A helical minibinder modelled against a type I restriction-modification specificity protein

A phenylalanine partway along the target's C-terminal helix is the most distinctive residue of this site, an aromatic ring among aliphatic and polar neighbours. The target is a type I restriction modification DNA specificity domain-containing protein from Clostridiaceae, and the sequence used may be a single domain of it. Every structure and outcome described here is computed, and none is measured.

Target sequence: MFGDQNTNSKNLEKVYLKDISELITKGASPNWQGIEYVDDDTQTLFVTSENVREGYIDLSKKKYLMDAFNEKQKRSILNNGDFLINIVGASIGRAAQFNLDIKANINQAVALVRIKKGLVNDKYMLEYLNSPKALQMYKSMQVSVARANLSLQNINDLEILLPPMELQNQFANFVKQVDKLKFILHLV

Starting binder sequence: MKEKEEEKKEEKRKLKKLAKEIKALLEELFPQFFDIIRSILKQSDKKDKSSPPSPPPVYEFYLMAFRKMMEIVELIRELVKRIEKRVKR

Computed backbone of the complex, before any changes:
């Protein structure tokens, strides 16, 4: 038993994603907003489900929108550290973290999750969101096969395994070492 | 002829360097895995006896660590295949 009896001994718990987040929202279609795509990289980077991959954001094809989109969709302006989860179509559940110093926004096929400071290790959370357990939850929440989608309420109610930060950090460090081994494979 | 021999010598040196790096990583990875498992077991021992007998969340975290260890096994298998292919050339 961990020392004396106290409530801290029960820190390996499940919580709802809404309870550890300061913001859960989704983007919008630029067509419904009357906002045009532009060939100007000083404007707002537009991130869609095509860009969100398992564990990373693929920017090999970039699209930009007039900054006016941000005036109409202020809630979905991205901050560094935001998690992005695909919520429409075959890519449902692919999750990545936004860590760019650039103005950016998302479309309606991507959910934005901004987690409260100090509650999660980012690498642990990213691994969890892409885990088989998470994928099972996304599958069970879908409304129909013909219109595969997740609602924001589904994302709010996502069950998160939230172990103590020390254990999250131990797992994250382990994953970092596995990533090094993967890199060595590319050299061989 | 001399050029081919120097290429074989250099490739053998690169493979030896990679083998040392792989060994060092594996020597760190296995203790890290066991430390995670030990930490998970300590969480189970702290469980309140009045809790329902349902599977605790610890099983899901254990499964995450185990799946990551299985990724290491597959990576080792792939590395061995690539090294064997290079040695046979």
């Amino acid at each position: 038993m961990f020392g004396d009896q106290n409530t801290n001994s029960k820190n390996l718990e499940k919580v709802y994603l809404k309870d550890i987040s300061e913001l859960i929202t989704k983007g919008a279609s630029p067509n419904w907003q009357g906002i045009e795509y532009v060939d100007d990289d000083t404007q707002t980077l537009f991130v869609t489900s095509e860009n969100v991959r398992e564990g990373y954001i693929d920017l090999s094809k970039k699209k930009y929108l007039m900054d006016a989109f941000n005036e109409k969709q202020k809630r979905s302006i991205l901050n560094n550290g935001d998690f992005l989860i695909n919520i429409v179509g075959a890519s449902i559940g692919r999750a990545a973290q936004f860590n760019l110093d650039i103005k950016a926004n998302i479309n309606q096929a991507v959910a934005l999750v901004r987690i409260k400071k100090g509650l999660v290790n980012d690498k642990y959370m990213l691994e969890y969101l892409n885990s088989p357990k998470a994928l099972q939850m996304y599958k069970s929440m879908q409304v129909s096969v013909a219109r595969a989608n997740l609602s924001l309420q589904n994302i709010n109610d996502l069950e998160i395994l939230l172990p103590p930060m020390e254990l999250q950090n131990q797992f994250a460090n382990f994953v970092k070492q596995v990533d090094k081994l993967k890199f060595i494979l590319h050299l061989v | 002829m001399k050029e081919k021999e120097e290429e074989k010598k250099e490739e053998k040196r690169k493979l030896k360097k990679l083998a040392k790096e792989i060994k060092a990583l594996l020597e760190e990875l296995f203790p890290q895995f066991f430390d995670i498992i030990r930490s998970i077991l300590k969480q189970s021992d702290k469980k309140d006896k009045s809790s329902p007998p349902s599977p605790p969340p610890v099983y899901e975290f254990y499964l995450m660590a185990f799946r990551k260890m299985m990724e290491i096994v597959e990576l080792i298998r792939e590395l061995v295949k690539r090294i064997e292919k290079r040695v046979k050339r």

The 89-residue binder has two helices joined by a loop. In the starting model, both helices lie against the target helix that carries Phe174, and the binder's second helix also reaches target residues around Leu12, Tyr124 and Pro163. Each variant is made from the best design so far and compared with it.

Variant 1. Glu28Ile alters a residue of the binder's first helix that hydrogen bonds to target Gln177. The prediction is essentially unchanged, and Glu28 stays. Isoleucine rests against the same glutamine but cannot hydrogen bond through its side chain, which suggests that the original bond contributes little.

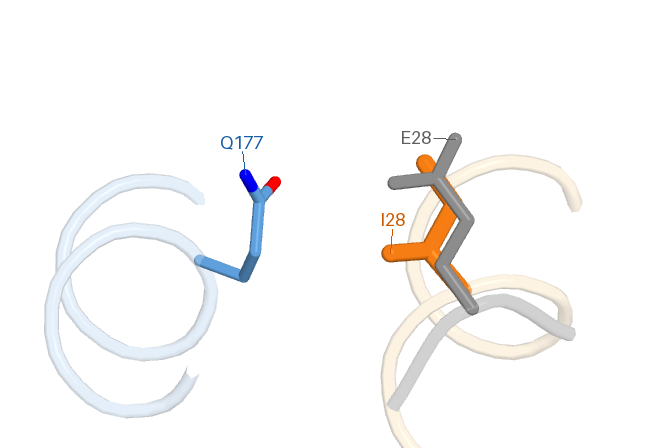
Glu28Ile beside target Gln177, with the old side chain gray, the new one orange and the target blue. In every panel, a dashed line is a polar contact in that particular model; a bond that most other predictions lack is treated as absent in the text.

Variant 2. Pro56Lys replaces a binder loop residue, just before the second helix, that has no consistent contact with the target. The variant comes out ahead in the prediction and becomes the best design so far. The lysine lies near target Lys14, a pairing of like charges that is unlikely to help. However, binder Glu60 now forms salt bridges with target Lys14 and Lys133, and binder Phe61 reaches target Leu12. Removing the rigid proline may let the start of the helix settle more favorably.

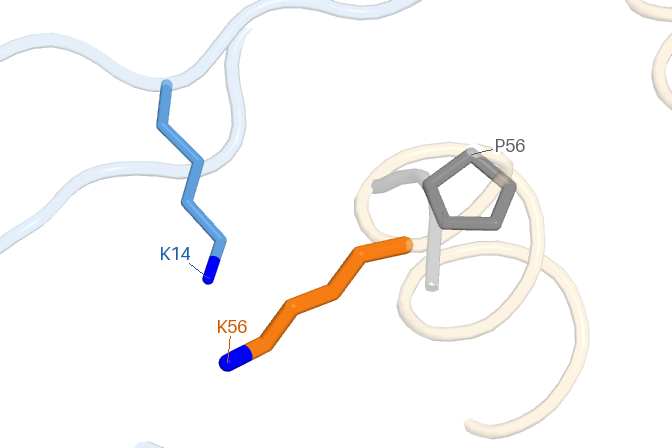
Pro56Lys shown with target Lys14.

Variant 3. Glu60Tyr changes the second-helix residue that pairs with target Lys14 and Lys133. The result is a predicted loss, so Glu60 is retained. Tyrosine leans against Lys133 without forming a salt bridge, and binder Pro57 and Phe61 lose touch with target Leu12. A neutral ring is probably a poor substitute for a carboxylate between positive charges.

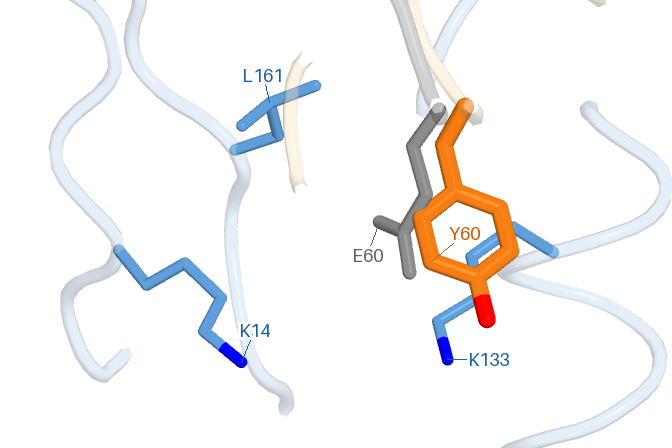
Glu60Tyr among target Lys14, Lys133 and Leu161.

Variant 4. Leu25Ile affects a first-helix residue lying against target Gln177, Lys180 and Leu181. The two designs rank about level, and the leucine stays. Isoleucine meets the same target residues, so this patch appears to accept either shape of aliphatic side chain.

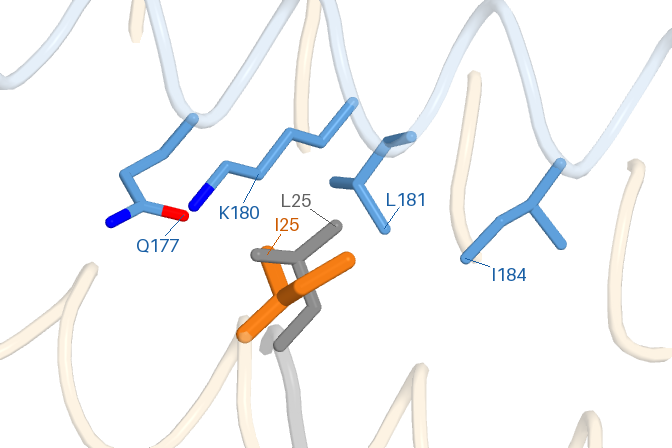
Leu25Ile with target Gln177, Lys180, Leu181 and Ile184.

Variant 5. Glu60Arg reverses the charge of the binder residue that bridges target Lys14 and Lys133. By the model, this variant is less likely to bind, and it is set aside. Arginine finds a salt bridge with target Glu159, a hydrogen bond to Tyr128 and contact with Leu161, but it gives up the lysine pairings and brings positive charge close to Lys14. Taken with the tyrosine result, this points to a preference for negative charge here.

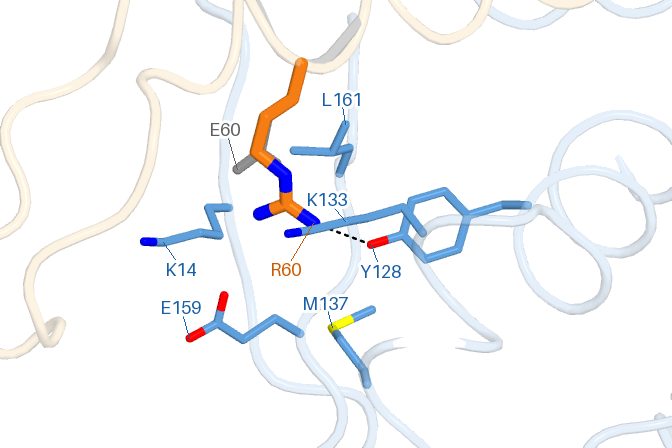
Glu60Arg with target Lys14, Tyr128, Lys133, Met137, Glu159 and Leu161.

Variant 6. Ile36Ala shortens a first-helix side chain that sits against target Gln170, Phe171 and Phe174. The predicted loss is large, and Ile36 is kept. Alanine makes no lasting contact, and the binder moves on the target, with its Leu18 leaving target Leu187 and Val188. The isoleucine probably fills a hydrophobic space that helps hold the whole helix in position.

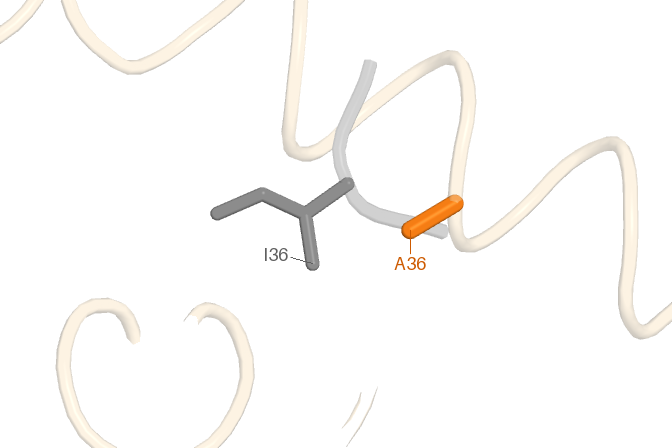
Ile36Ala, with the old binder laid onto the new pose and no target residue near enough to draw.

Variant 7. Gln43Ser changes a binder loop residue that touches target Pro164 and Leu167. The ranking hardly moves, and the replacement is not adopted. Serine only grazes target Lys10, Leu12 and Leu167, so the glutamine's contacts seem dispensable.

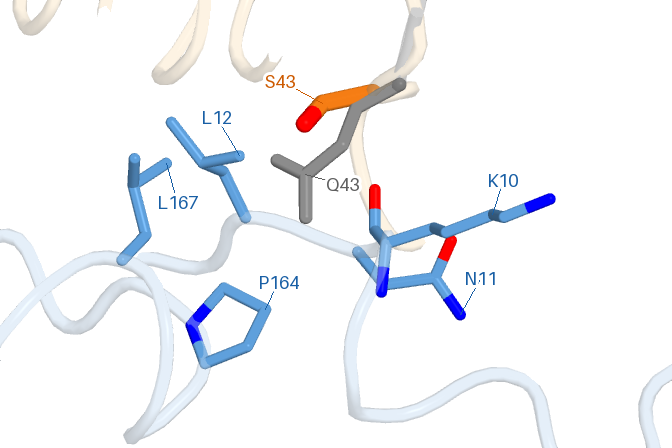
Gln43Ser near target Lys10, Asn11, Leu12, Pro164 and Leu167.

Variant 8. Pro57His falls at the start of the binder's second helix, where the proline contacts target Leu12. Neither design comes out clearly ahead in the prediction, so Pro57 remains. Histidine hydrogen bonds to the backbone of Leu12 and also lies against target Glu13, Lys14 and Leu161. A wider set of contacts does not by itself improve the ranking.

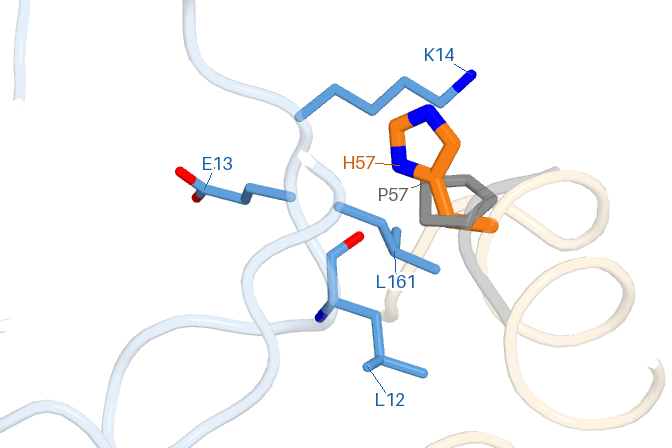
Pro57His with target Leu12, Glu13, Lys14 and Leu161.

Variant 9. Phe61Met replaces a second-helix ring surrounded by target Leu12, Tyr124, Leu161, Pro163, Leu167 and Phe171. The prediction shows no real difference, and Phe61 stays. Methionine retains only Leu161, Pro163 and Leu167, and binder Glu60 loses its salt bridges. A flexible hydrophobic chain may fill this pocket adequately. The result also cautions that those salt bridges cannot be the whole explanation for the preference at position 60.

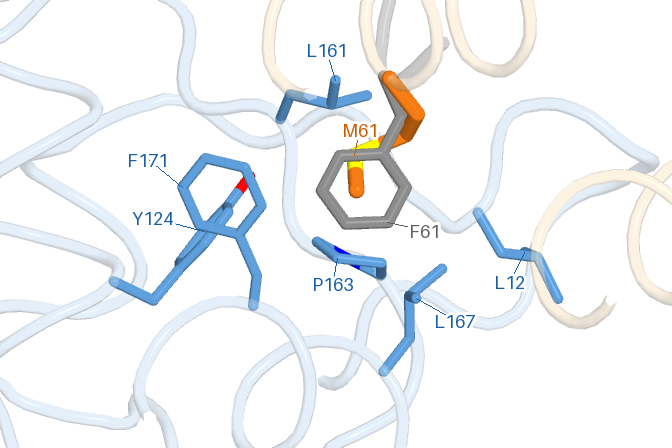
Phe61Met among target Leu12, Tyr124, Leu161, Pro163, Leu167 and Phe171.

Variant 10. Leu79Val trims a residue late in the second helix that meets target Leu185 and Val188. This brings a predicted gain, and the variant, which also carries Lys56, becomes the best design so far. Valine keeps the same partners. Elsewhere, binder Ile22 reaches target Leu185, binder Leu26 reaches Leu181, and the backbone of binder Asp35 hydrogen bonds to Gln170, while binder Ile36 and Ile72 lose contact with Phe174. The smaller side chain may allow the helices to seat a little differently against the target.

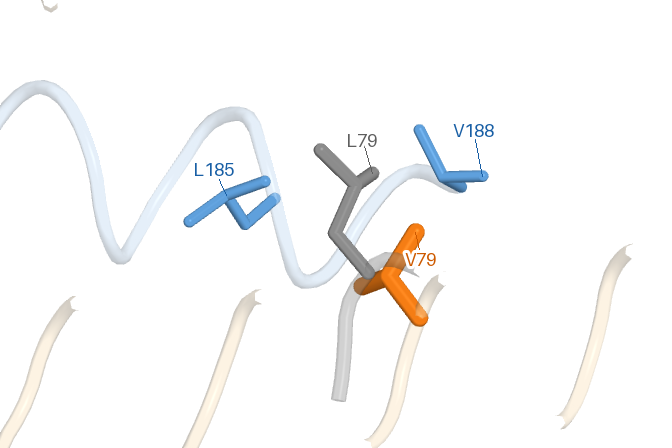
Leu79Val beside target Leu185 and Val188.

Variant 11. Val58Asn puts an amide near the start of the second helix, where valine touches target Leu12. The variant ranks lower and is dropped. Asparagine still meets Leu12, but binder Glu60 loses its salt bridge to target Lys14, and the hydrogen bond from binder Asp35 to target Gln170 disappears. A polar group is plausibly a poorer neighbour for leucine than the nonpolar valine is.

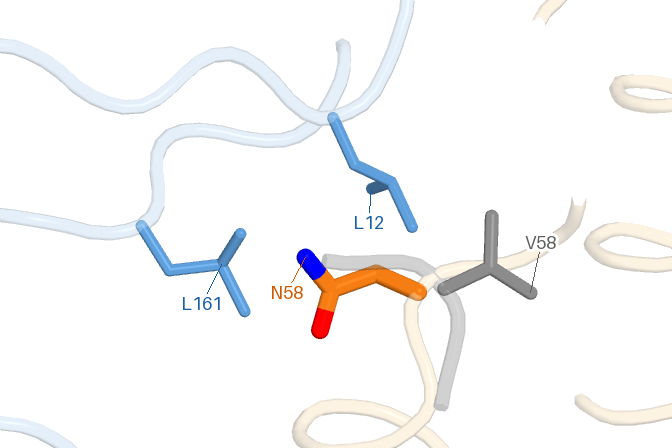
Val58Asn with target Leu12 and Leu161.

Variant 12. Pro53Tyr introduces an aromatic ring at a binder loop position with no regular target partner. It comes out behind in the prediction, so Pro53 is kept. Tyrosine reaches target Leu162, Pro163 and Pro164, while binder Ile36 trades target Leu167 and Phe171 for Phe174, and the Asp35 hydrogen bond is lost. The new loop contact may come at the expense of the first helix's fit.

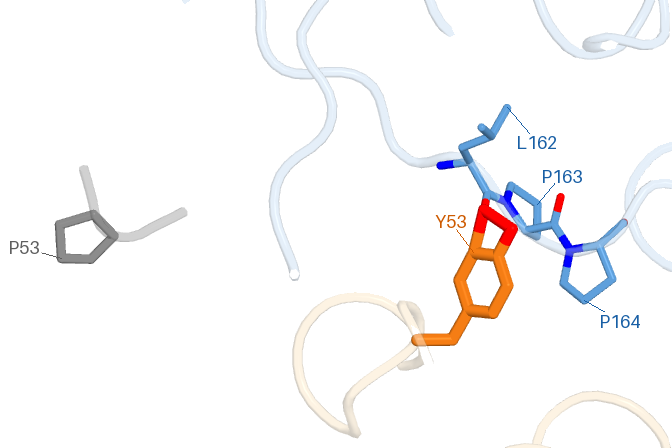
Pro53Tyr with target Leu162, Pro163 and Pro164, the old binder laid onto the new pose.

Variant 13. Leu26Ile moves the branch point of a first-helix side chain that contacts target Leu181. The model rates this variant less likely to bind, and Leu26 stays. Isoleucine still touches Leu181, so the local contacts do not explain the result. Farther along the helix, binder Asp35 again loses its bond to target Gln170, and binder Ile36 moves from Leu167 toward Phe174.

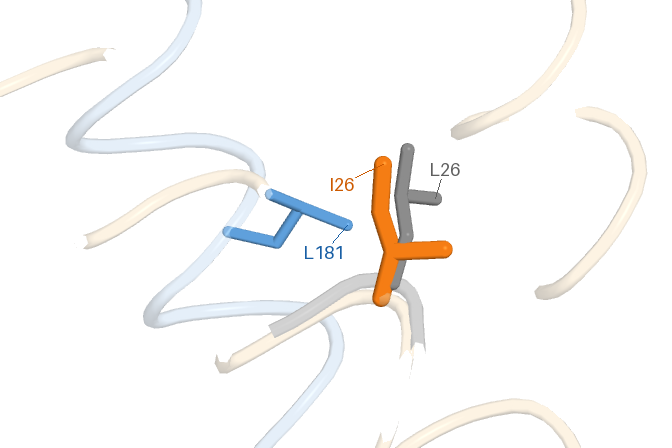
Leu26Ile beside target Leu181.

Variant 14. Lys68Leu removes the charge from a second-helix residue that pairs with target Glu127 and lies across Phe174, Val175 and Val178. A predicted loss follows, and the lysine is retained. Leucine keeps those hydrophobic contacts and adds Phe171, but it cannot form the salt bridge. Lysine probably suits this spot because its carbon chain covers nonpolar surface while its charged tip reaches the glutamate.

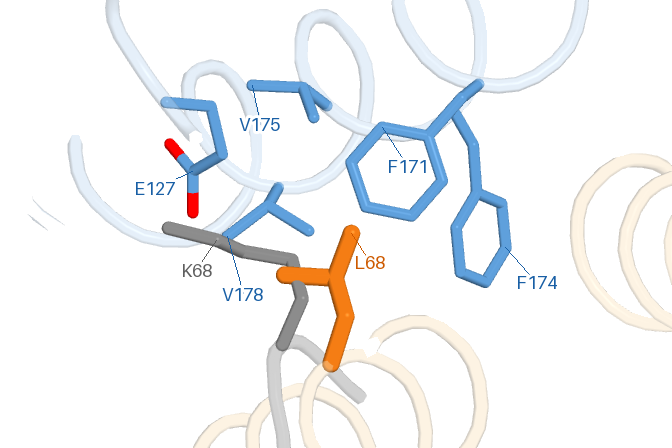
Lys68Leu with target Glu127, Phe171, Phe174, Val175 and Val178.

Variant 15. Ile36Ala is now made in the design carrying Lys56 and Val79, where the isoleucine contacts target Leu167, Gln170 and Phe171. The variant ranks much lower and is discarded. As before, alanine fails to hold any target contact and the binder is displaced, this time with its Leu18, Ile22 and Leu25 losing partners near the target's C-terminus. The same response in both backgrounds supports an anchoring role for Ile36.

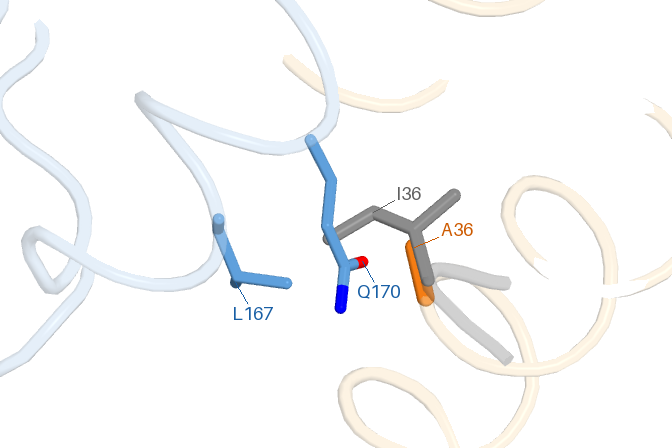
Ile36Ala with target Leu167 and Gln170, the old binder laid onto the new pose.

Variant 16. Leu29Ser places a small polar side chain in the first helix, where leucine rests against target Phe174, Gln177 and Val178. The prediction puts it behind the best design so far, which is unchanged. Serine only brushes Phe174 and Gln177, and binder Leu18 and Ile22 also lose contacts. It is probably too short and too polar to cover this patch.

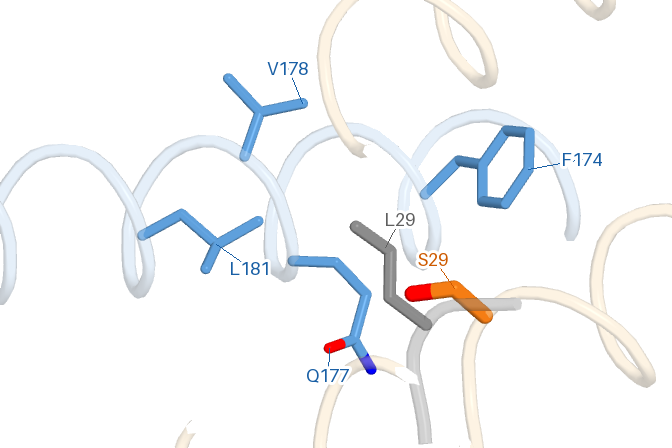
Leu29Ser with target Phe174, Gln177, Val178 and Leu181.

Variant 17. Phe33Leu exchanges a first-helix ring that contacts target Phe174 for an aliphatic side chain. By the model, the variant is far less likely to bind, and Phe33 is kept. Leucine still touches Phe174, while binder Asp35 loses its bond to target Gln170 and binder Ile36 leaves Leu167. Milder losses show these same shifts, so the contacts do not account for the size of this one. The ring may supply aromatic packing or support between the binder's helices that leucine cannot.

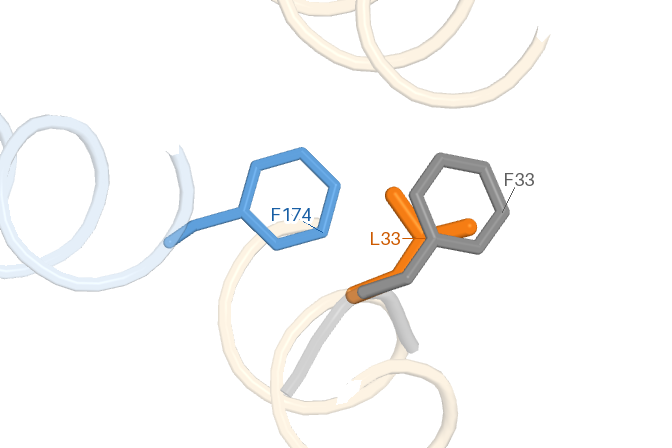
Phe33Leu beside target Phe174.

The best design overall is variant 10, which carries Pro56Lys/Leu79Val. It ranks far higher than the starting design in the prediction, and its interface is modelled with confidence.

Final binder sequence: MKEKEEEKKEEKRKLKKLAKEIKALLEELFPQFFDIIRSILKQSDKKDKSSPPSPKPVYEFYLMAFRKMMEIVELIREVVKRIEKRVKR

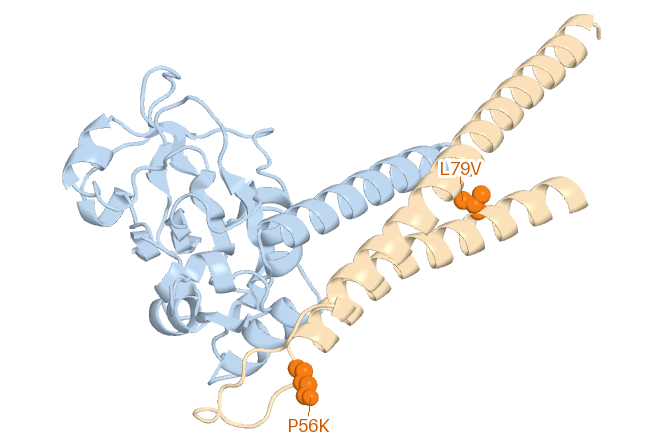
The final complex, with the target pale blue, the binder pale orange and the side chains that differ from the start as orange spheres.

The predictions favor a binder that covers the target's C-terminal helix, from Leu167 to Val188, with closely fitted hydrophobic side chains. The most sensitive binder positions tested are 33, where phenylalanine meets target Phe174, and 36, where isoleucine meets Leu167, Gln170 and Phe171. Leucine is preferred at 26 and 29, and the smaller valine at 79. Beside this helix, the model favors a nonpolar residue at 58 against target Leu12, glutamate at 60 near Lys14 and Lys133, and lysine at 68 reaching Glu127. Lysine is preferred to proline at 56, probably for an indirect reason. Binder positions 25, 28, 43, 57 and 61 tolerate the replacements tried.

The predictions argue against shrinking the side chains at 29, 33 or 36, removing the charge at 60 or 68, reversing it at 60, and putting tyrosine at loop position 53. Added contacts alone are a poor guide, since the modelled gains come from replacements that appear to change how the rest of the binder fits.